A phenylalanine sits on a helix of our target, with a methionine and two asparagines nearby and a scattering of charged side chains around them. This is the binding site on YedF, a bacterial sulfurtransferase-like protein of selenium metabolism. Every structure and binding change we will discuss came from a model's predictions, not from measurement.

Here is the target: MNAKTMSAQGPTLLIRANCIGRGDDELGLNLMMNFIFHLTKAETVPETIILMNSGVTLASEGSEVLDELRELERRGTSVLVCGTCLNFFNIKDQLKAGHVSNMGEIATTLLDASKVITV

And here is the starting minibinder, 67 residues long: SSARNRRDYERNYAKFVRLLERLKRRVRERLRRSGGADRAAALRELARLDRIFAPFLEQIGAGIRAN

Here is the predicted structure of the unmutated complex.
């Protein structure tokens, strides 16, 4: 039996859009909502969630997953939100979860991560 | 634990129900504004929305029953 040692950090999730996959938009939105809900039910949380492009709307006013993101933050997840993307969509003042980040921080975070999962 | 999980699943279920009903209302309002034009297309869209949402509602509902 292998001795279980504490991992240095959990995985980093890169979320590139408000939906999962291409095909049907409503299905993709439902998949994302349900995925983030199940992240809150897992025994461990991601070390970091990075939101880019339309994914930044998940952390902004009106999002169906704000409570879930806040719960993940409470449990130690760092939520980084692309500042350029927020500016593009004119929703920077509507951010309700996570913290505004920049590409330098995001790139460094990805390069330093022990495991990256792209969603 | 179980009580919190059940409440979380119930809240998640309600989110999907509310979204589905909002989308269906948009379809019905569009049909009403057109005076009933293309009723068959509206019925197909309502059925498509039910088909998309059904597995999520079933899965989340199972989560409610399990907690």
């Amino acid at each position: 039996m292998n001795a279980k040692t504490m991992s240095a950090q959990g995985p980093t999730l890169l979320i590139r859009a408000n939906c999962i996959g291409r095909g049907d938009d409503e299905l993709g939105l439902n998949l994302m909502m349900n995925f983030i809900f199940h992240l809150t039910k897992a025994e461990t949380v991601p070390e970091t969630i990075i939101l880019m492009n339309s994914g930044v709307t998940l952390a902004s006013e009106g999002s169906e997953v704000l409570d879930e993101l806040r719960e993940l933050e409470r449990r130690g997840t760092s939520v980084l939100v692309c500042g350029t993307c927020l500016n593009f969509f004119n929703i920077k003042d509507q951010l309700k979860a996570g913290h505004v980040s920049n590409m330098g921080e995001i790139a460094t975070t990805l390069l330093d991560a022990s495991k990256v999962i792209t969603v | 634990s179980s009580a919190r999980n059940r409440r979380d699943y119930e809240r998640n279920y309600a989110k999907f129900v509310r979204l589905l009903e909002r989308l269906k209302r948009r379809v019905r309002e569009r049909l009403r504004r057109s005076g009933g034009a293309d009723r068959a297309a509206a019925l197909r869209e309502l059925a498509r929305l039910d088909r998309i949402f059904a597995p999520f509602l079933e899965q989340i509902g199972a989560g409610i029953r399990a907690n």

Two binder helices met the target. On the first, Tyr9 and Asn12 lay against that phenylalanine, target Phe37, while binder Phe16 covered target Asn30, Met33 and Asn34. On the second, Ile52, Phe53 and Phe56 lined the target's stretch from Glu26 to Asn34. Each new design was made from the best so far, which we will call the current lead, and compared with it.

## Design 1: Phe53→Glu

The Phe53→Glu variant showed a large loss in predicted affinity. On the binder's second helix, Phe53 had rested against target Asn30. With glutamate there, the binder could not be placed with confidence, so we have no new contacts to inspect. Putting a charge where a ring had been packed was probably costly.

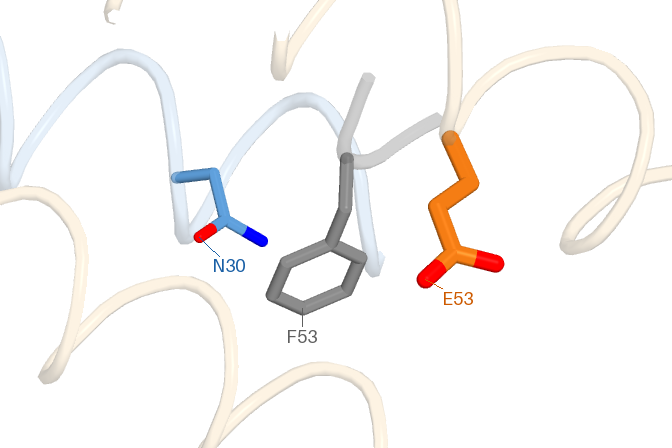
Phe53→Glu beside target Asn30, with the old side chain in gray, the new one in orange and the target in blue. Dashes in these pictures mark polar contacts in a single prediction; some don't hold up in repeat predictions, and the text doesn't count them.

## Design 2: Tyr9→Arg and Arg11→Ile

The variant with Tyr9→Arg and Arg11→Ile, both on the first helix, was expected to lose a great deal of affinity. Tyr9 had leaned on target Phe37 and Lys41, while Arg11 only grazed target Asp67. No reliable arrangement emerged. Replacing a ring with a positive charge beside a lysine is a plausible cause, though the edits were not separated.

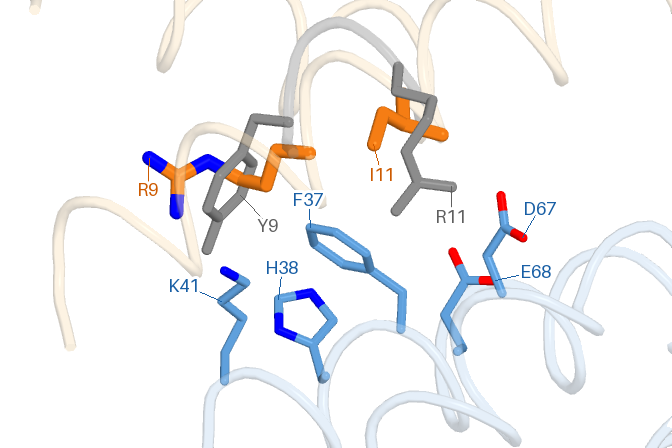
Tyr9→Arg and Arg11→Ile, overlaid on the earlier design's pose, with target Phe37, His38, Lys41, Asp67 and Glu68.

## Design 3: Phe16→Ile

With Phe16→Ile, the modelled interaction was severely undermined. The ring had reached from the first helix across target Asn30, Met33 and Asn34, and the isoleucine variant gave no trustworthy complex. Both residues are hydrophobic, which suggests that the ring's reach and flat shape mattered. The starting design remained the current lead.

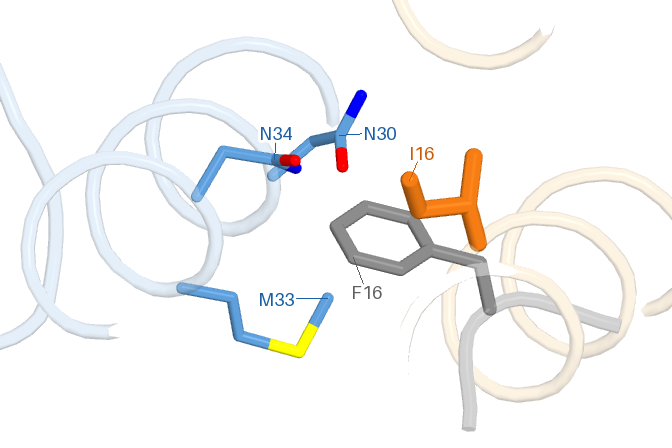
Phe16→Ile with target Asn30, Met33 and Asn34.

## Design 4: Leu19→Arg

For Leu19→Arg, the interface was predicted to bind far better. This first-helix leucine had scarcely reached target Asn30 and Met33. Arginine lay against Met33, hydrogen-bonded to Asn30 and formed a salt bridge with target Glu26. Its long stem and charged tip apparently suited a spot where greasy and polar groups sit together. This became the current lead.

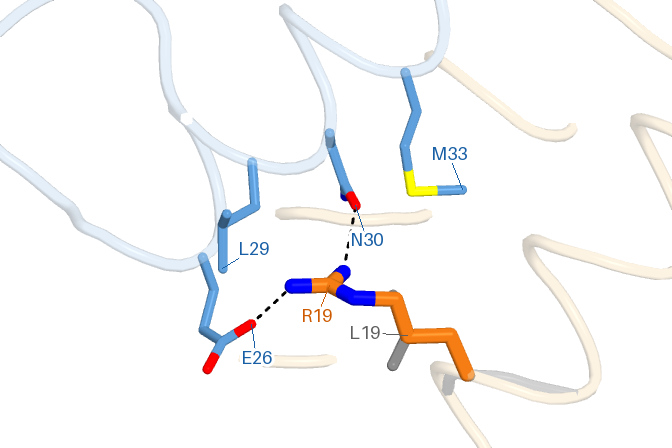
Leu19→Arg with target Glu26, Leu29, Asn30 and Met33.

## Design 5: Arg19→Met and Leu23→Arg

With Arg19→Met and Leu23→Arg installed, the binder was computed to be roughly equivalent. Methionine kept the contact with target Met33 but gave up the bonds to Glu26 and Asn30. One turn along, binder Arg23 touched Glu26 as leucine had, and added a salt bridge. Relocating the charge may have offset its removal. Neither edit was kept.

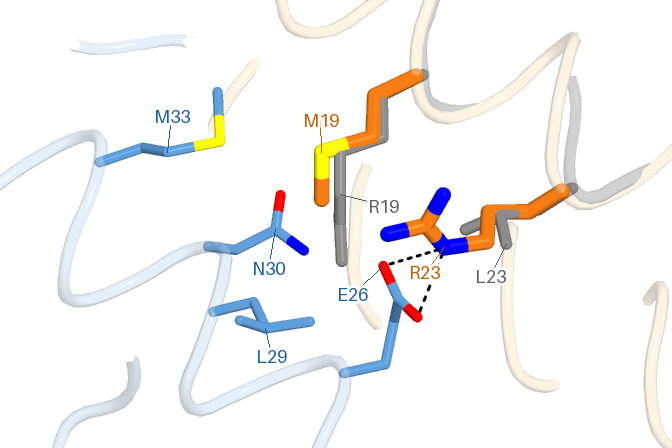
Arg19→Met and Leu23→Arg with target Glu26, Leu29, Asn30 and Met33.

## Design 6: Asn12→Leu

Asn12→Leu, placed in the current lead, shifted predicted binding favorably. Both side chains sat against target Phe37 from the first helix, so the likely difference was chemical: a hydrocarbon is a better partner for that ring than an amide that prefers water. Although binder Lys15 lost its packing against target Glu64, and binder Phe16 against target Asn34, Leu12 joined Arg19 in the current lead.

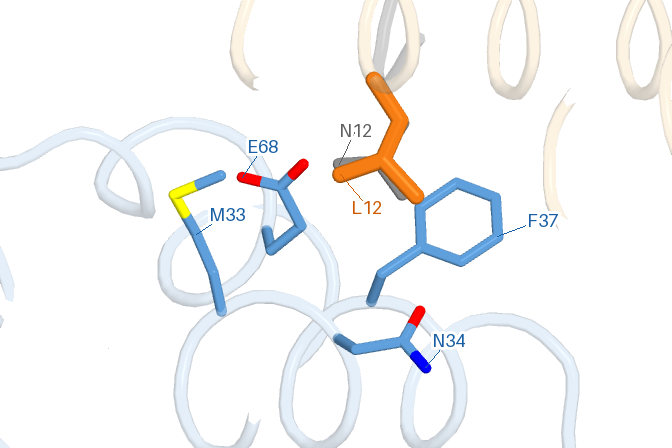
Asn12→Leu with target Met33, Asn34, Phe37 and Glu68.

## Design 7: Leu23→Asn and Gly63→Glu

Leu23→Asn with Gly63→Glu gave a gain in computed affinity. Where leucine had simply rested against target Glu26, asparagine hydrogen-bonded to it, plausibly a better match for a carboxylate. Binder Arg19 exchanged its Glu26 salt bridge for a hydrogen bond to the backbone of target Leu29, while binder Lys15 and Phe16 picked up target Met33 and Asn34, respectively.

Position 63 had no lasting target contact before or after, though replacing glycine may have steadied the second helix. We cannot divide the credit, and both edits went forward into the current lead.

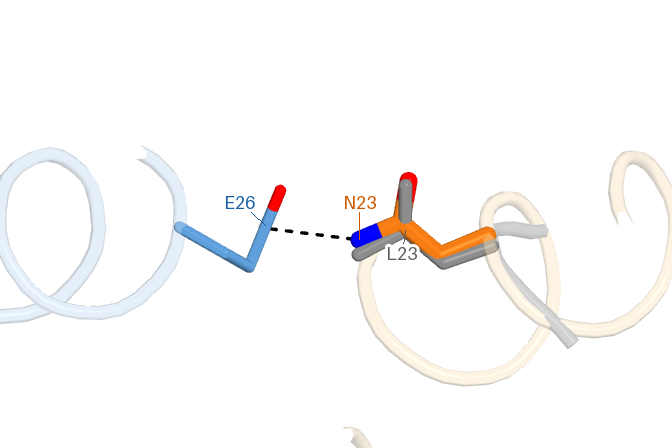
Leu23→Asn with target Glu26.

## Design 8: Phe16→Trp

The Phe16→Trp variant was predicted to suffer a large drop in affinity. Tryptophan still covered target Asn30, Met33 and Asn34, and even added a hydrogen bond to Asn30, so its own contacts do not explain the result. Nearby, binder Arg19 left target Leu29 and returned to Glu26, hinting that the larger ring disturbed its neighbors.

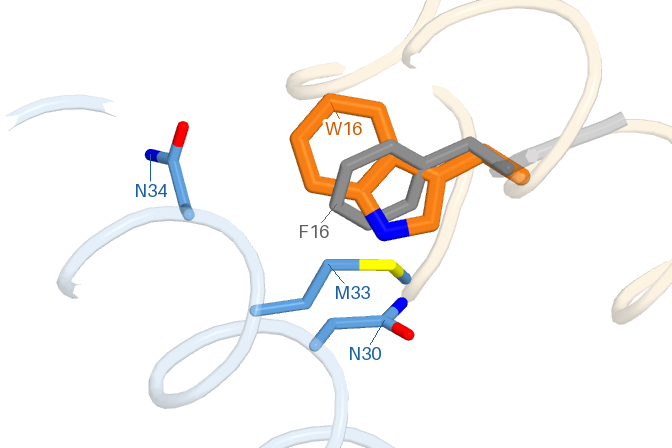
Phe16→Trp with target Asn30, Met33 and Asn34.

## Design 9: Arg22→His and Arg48→Leu

Arg22→His and Arg48→Leu together weakened the modelled interaction. On the second helix, Arg48 had formed a salt bridge with target Asp24, which leucine merely brushed. On the first, position 22 lost its faint contact with target Glu64. The missing bridge is the likelier cause, but both edits removed positive charge near acidic residues.

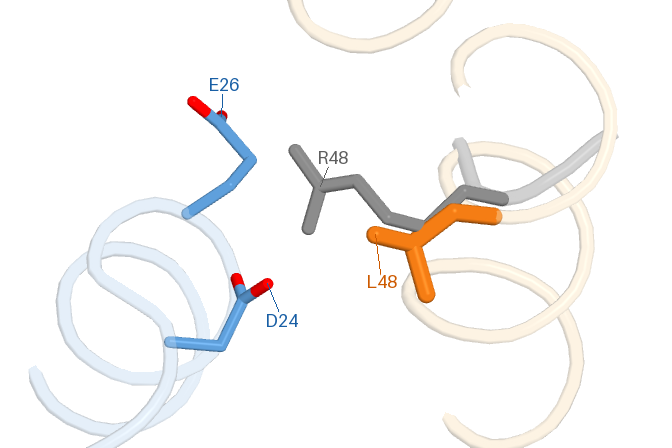
Arg48→Leu with target Asp24 and Glu26.

## Design 10: Leu49→Glu and Phe56→Met

With Leu49→Glu and Phe56→Met on the second helix, the interface was expected to bind worse. Leu49 had hardly met target Glu26, and glutamate now put a like charge beside it. Methionine retained Phe56's contacts with target Asn30 and Asn34 but lost Leu27 and Leu31. Binder Asn23 also lost its hydrogen bond to Glu26. Repulsion, reduced hydrophobic cover or both could be responsible.

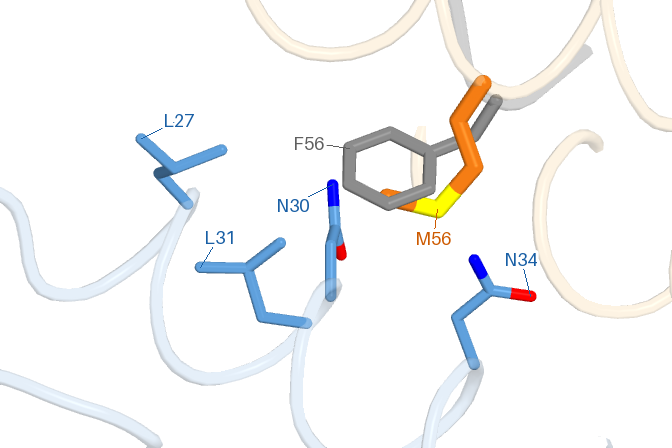
Phe56→Met with target Leu27, Asn30, Leu31 and Asn34.

## Design 11: Phe16→Arg

With Phe16→Arg installed, the design was predicted to be an inferior binder. Arginine stayed against target Met33 and found a salt bridge with Glu64, but abandoned Asn30 and Asn34. Binder Lys15 and Arg19 gained salt bridges too, while losing target Met33 and Leu29, respectively. The added charge pairs apparently could not repay the lost packing.

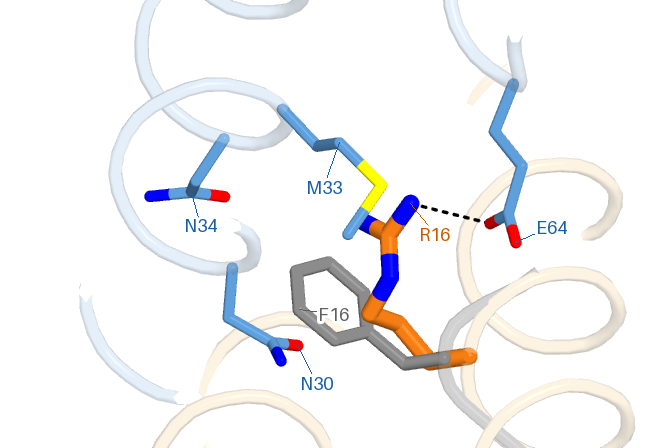
Phe16→Arg with target Asn30, Met33, Asn34 and Glu64.

## Design 12: Lys15→Asn and Gln59→His

Lys15→Asn and Gln59→His shifted computed binding unfavorably. Like lysine, Asn15 touched target Met33 and hydrogen-bonded to the backbone of Glu64, but it could not keep the salt bridge to Glu68. On the second helix, neither residue at 59 held a consistent target contact. That points tentatively to the lysine's charge, even though binder Arg11 gained bridges to target Asp67 and Glu68.

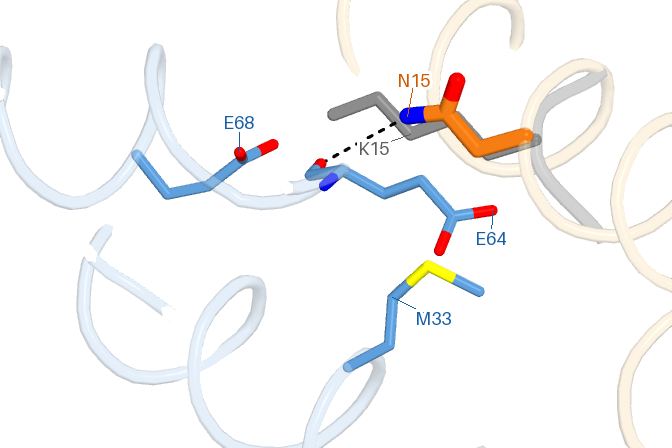
Lys15→Asn with target Met33, Glu64 and Glu68.

## Design 13: Ile52→Val

The Ile52→Val variant showed essentially no change in predicted affinity. From the second helix, valine nestled against target Glu26 and Leu27 just as isoleucine had, so the extra carbon seems to have contributed little. The current lead kept Ile52.

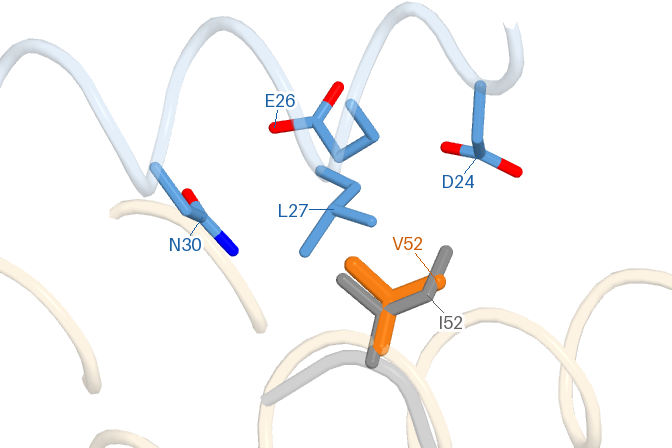
Ile52→Val with target Asp24, Glu26, Leu27 and Asn30.

## Design 14: Leu12→Tyr and Arg22→Leu

The variant with Leu12→Tyr and Arg22→Leu was expected to lose affinity heavily. Tyrosine kept leucine's contact with target Phe37 and spread onto Met33 and Asn34, hydrogen-bonding to their backbone. Meanwhile, binder Phe16 lost target Asn34, and binder Arg19 lost target Leu29. Crowding by tyrosine is one reading, but Leu22 also gave up a positive charge and a glancing contact with target Glu64.

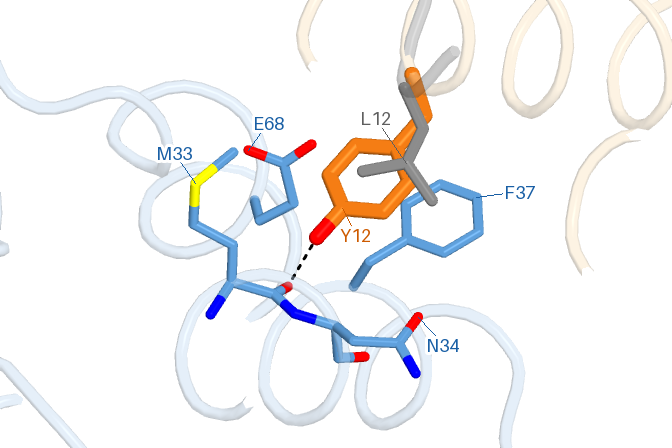
Leu12→Tyr with target Met33, Asn34, Phe37 and Glu68.

## Design 15: Asp8→Leu and Tyr9→Arg

Asp8→Leu and Tyr9→Arg greatly undermined the predicted interaction. Early in the first helix, Asp8 had touched target Phe37 and formed a salt bridge with Lys41, and leucine scarcely reached either. Arg9 still lay against Phe37, as tyrosine had. Together the edits removed a negative charge and added a positive one near that lysine, probably a poor exchange.

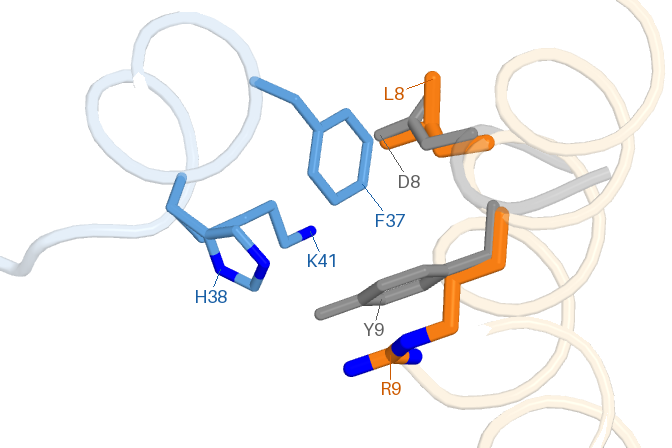
Asp8→Leu and Tyr9→Arg with target Phe37, His38 and Lys41.

## Design 16: Asp8→Trp

For Asp8→Trp, the interface was computed to bind worse. Tryptophan retained target Phe37 and extended over Asp67, Glu68 and Glu71, but the salt bridge to Lys41 was gone. Here position 8 changed alone, and the result suggests that a small, well-paired charge was worth more than a broad ring laid over acidic residues.

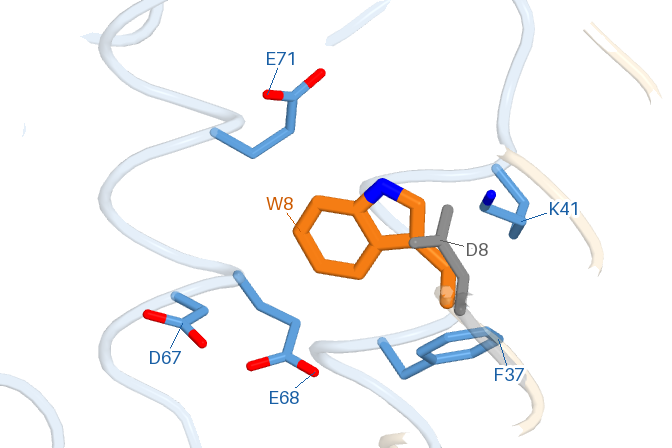
Asp8→Trp with target Phe37, Lys41, Asp67, Glu68 and Glu71.

## Design 17: Phe16→Gln

With Phe16→Gln installed, the binder was predicted to be far inferior. Glutamine held on to target Met33 but let go of Asn30 and Asn34. Binder Arg19 also lost target Leu29 and a salt bridge to Glu64, pairing with Glu26 instead. A flexible polar side chain seemingly could not replace the ring's flat surface.

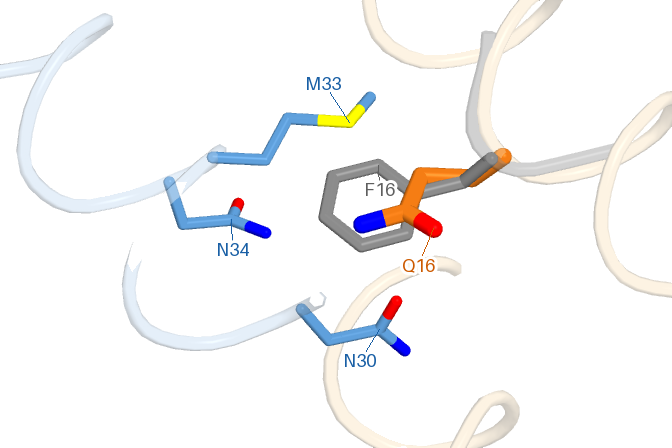
Phe16→Gln with target Asn30, Met33 and Asn34.

## Design 18: Phe16→Tyr and Leu49→Phe

Phe16→Tyr and Leu49→Phe left modelled binding about where it was. Tyrosine kept the packing against target Asn30 and Met33, though not Asn34, and hydrogen-bonded to the backbone of both asparagines. Phe49 settled against target Glu26, which leucine had only skimmed. A ring close to phenylalanine's size seems acceptable at 16, although the two edits could have offset each other. Neither was carried forward.

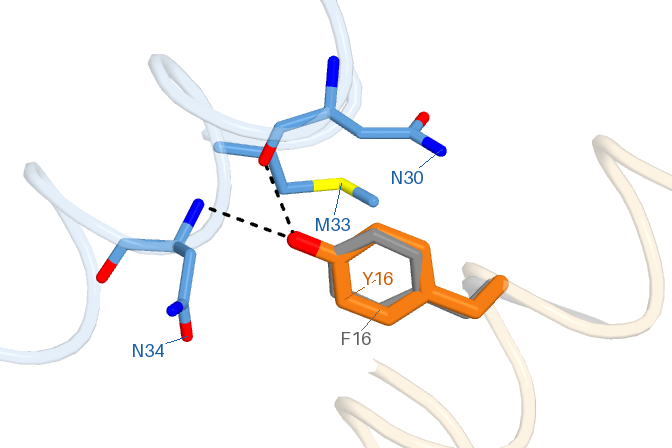
Phe16→Tyr with target Asn30, Met33 and Asn34.

## Design 19: Phe53→Asn

The Phe53→Asn variant showed a loss in predicted affinity. In the current lead, the ring covered target Glu26 and Asn30. Asparagine replaced that packing with a hydrogen bond to Asn30, and binder Phe16 slipped off target Asn34. Taken with the earlier glutamate, this suggests that position 53 benefited from a broad nonpolar surface, even against polar partners.

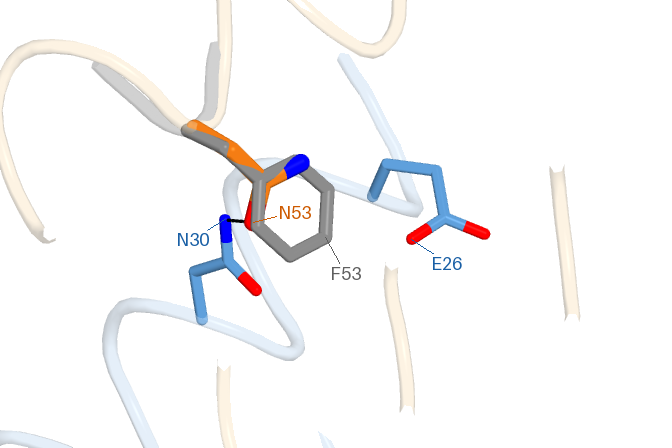
Phe53→Asn with target Glu26 and Asn30.

## What this target wants

The best overall was design 7, carrying Asn12→Leu, Leu19→Arg, Leu23→Asn and Gly63→Glu. Its interface was modelled with confidence, and it was predicted to bind far better than the start.

Here is its sequence: SSARNRRDYERLYAKFVRRLERNKRRVRERLRRSGGADRAAALRELARLDRIFAPFLEQIGAEIRAN

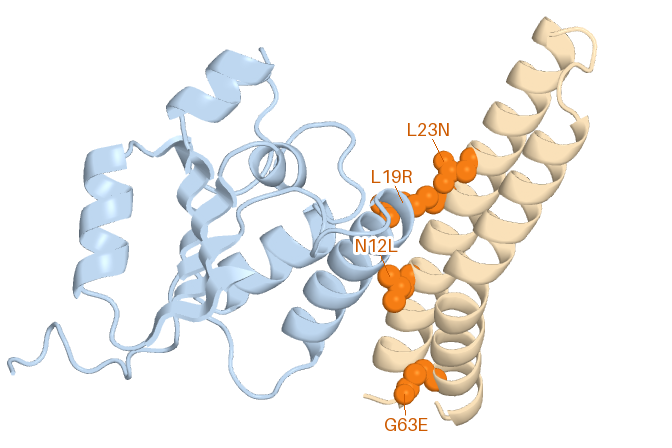
The whole final complex, with the target in pale blue, the binder in pale orange and the side chains that differ from the start as orange spheres.

So what do the predictions favor? At the center, they favor aromatic rings against the target helix bearing Asn30, Met33 and Asn34. That means phenylalanine at binder position 16, with tyrosine a possible substitute, and phenylalanine at 53 and probably 56. Beside these, leucine at 12 suits target Phe37, and either isoleucine or valine serves at 52.

Around that center, they favor matched polar groups. Binder Arg19 brought the largest predicted gain, and in the final complex it reached target Leu29, Asn30, Met33 and Glu64. Binder Asp8 pairs with target Lys41. The evidence for binder Lys15 against target Glu68, Arg48 against target Asp24 and Asn23 against target Glu26 is less direct, because it came from paired edits, as did the evidence for keeping binder Tyr9 and Glu63.

The predictions argue against a branched, oversized or flexible polar replacement at binder position 16, and against a small polar or acidic one at 53. More tentatively, they disfavor a bulky ring at 12, positive charge near target Lys41 and negative charge near target Glu26. Above all, they favor preserving the fit of the central rings, since new hydrogen bonds and salt bridges did not make up for losing them.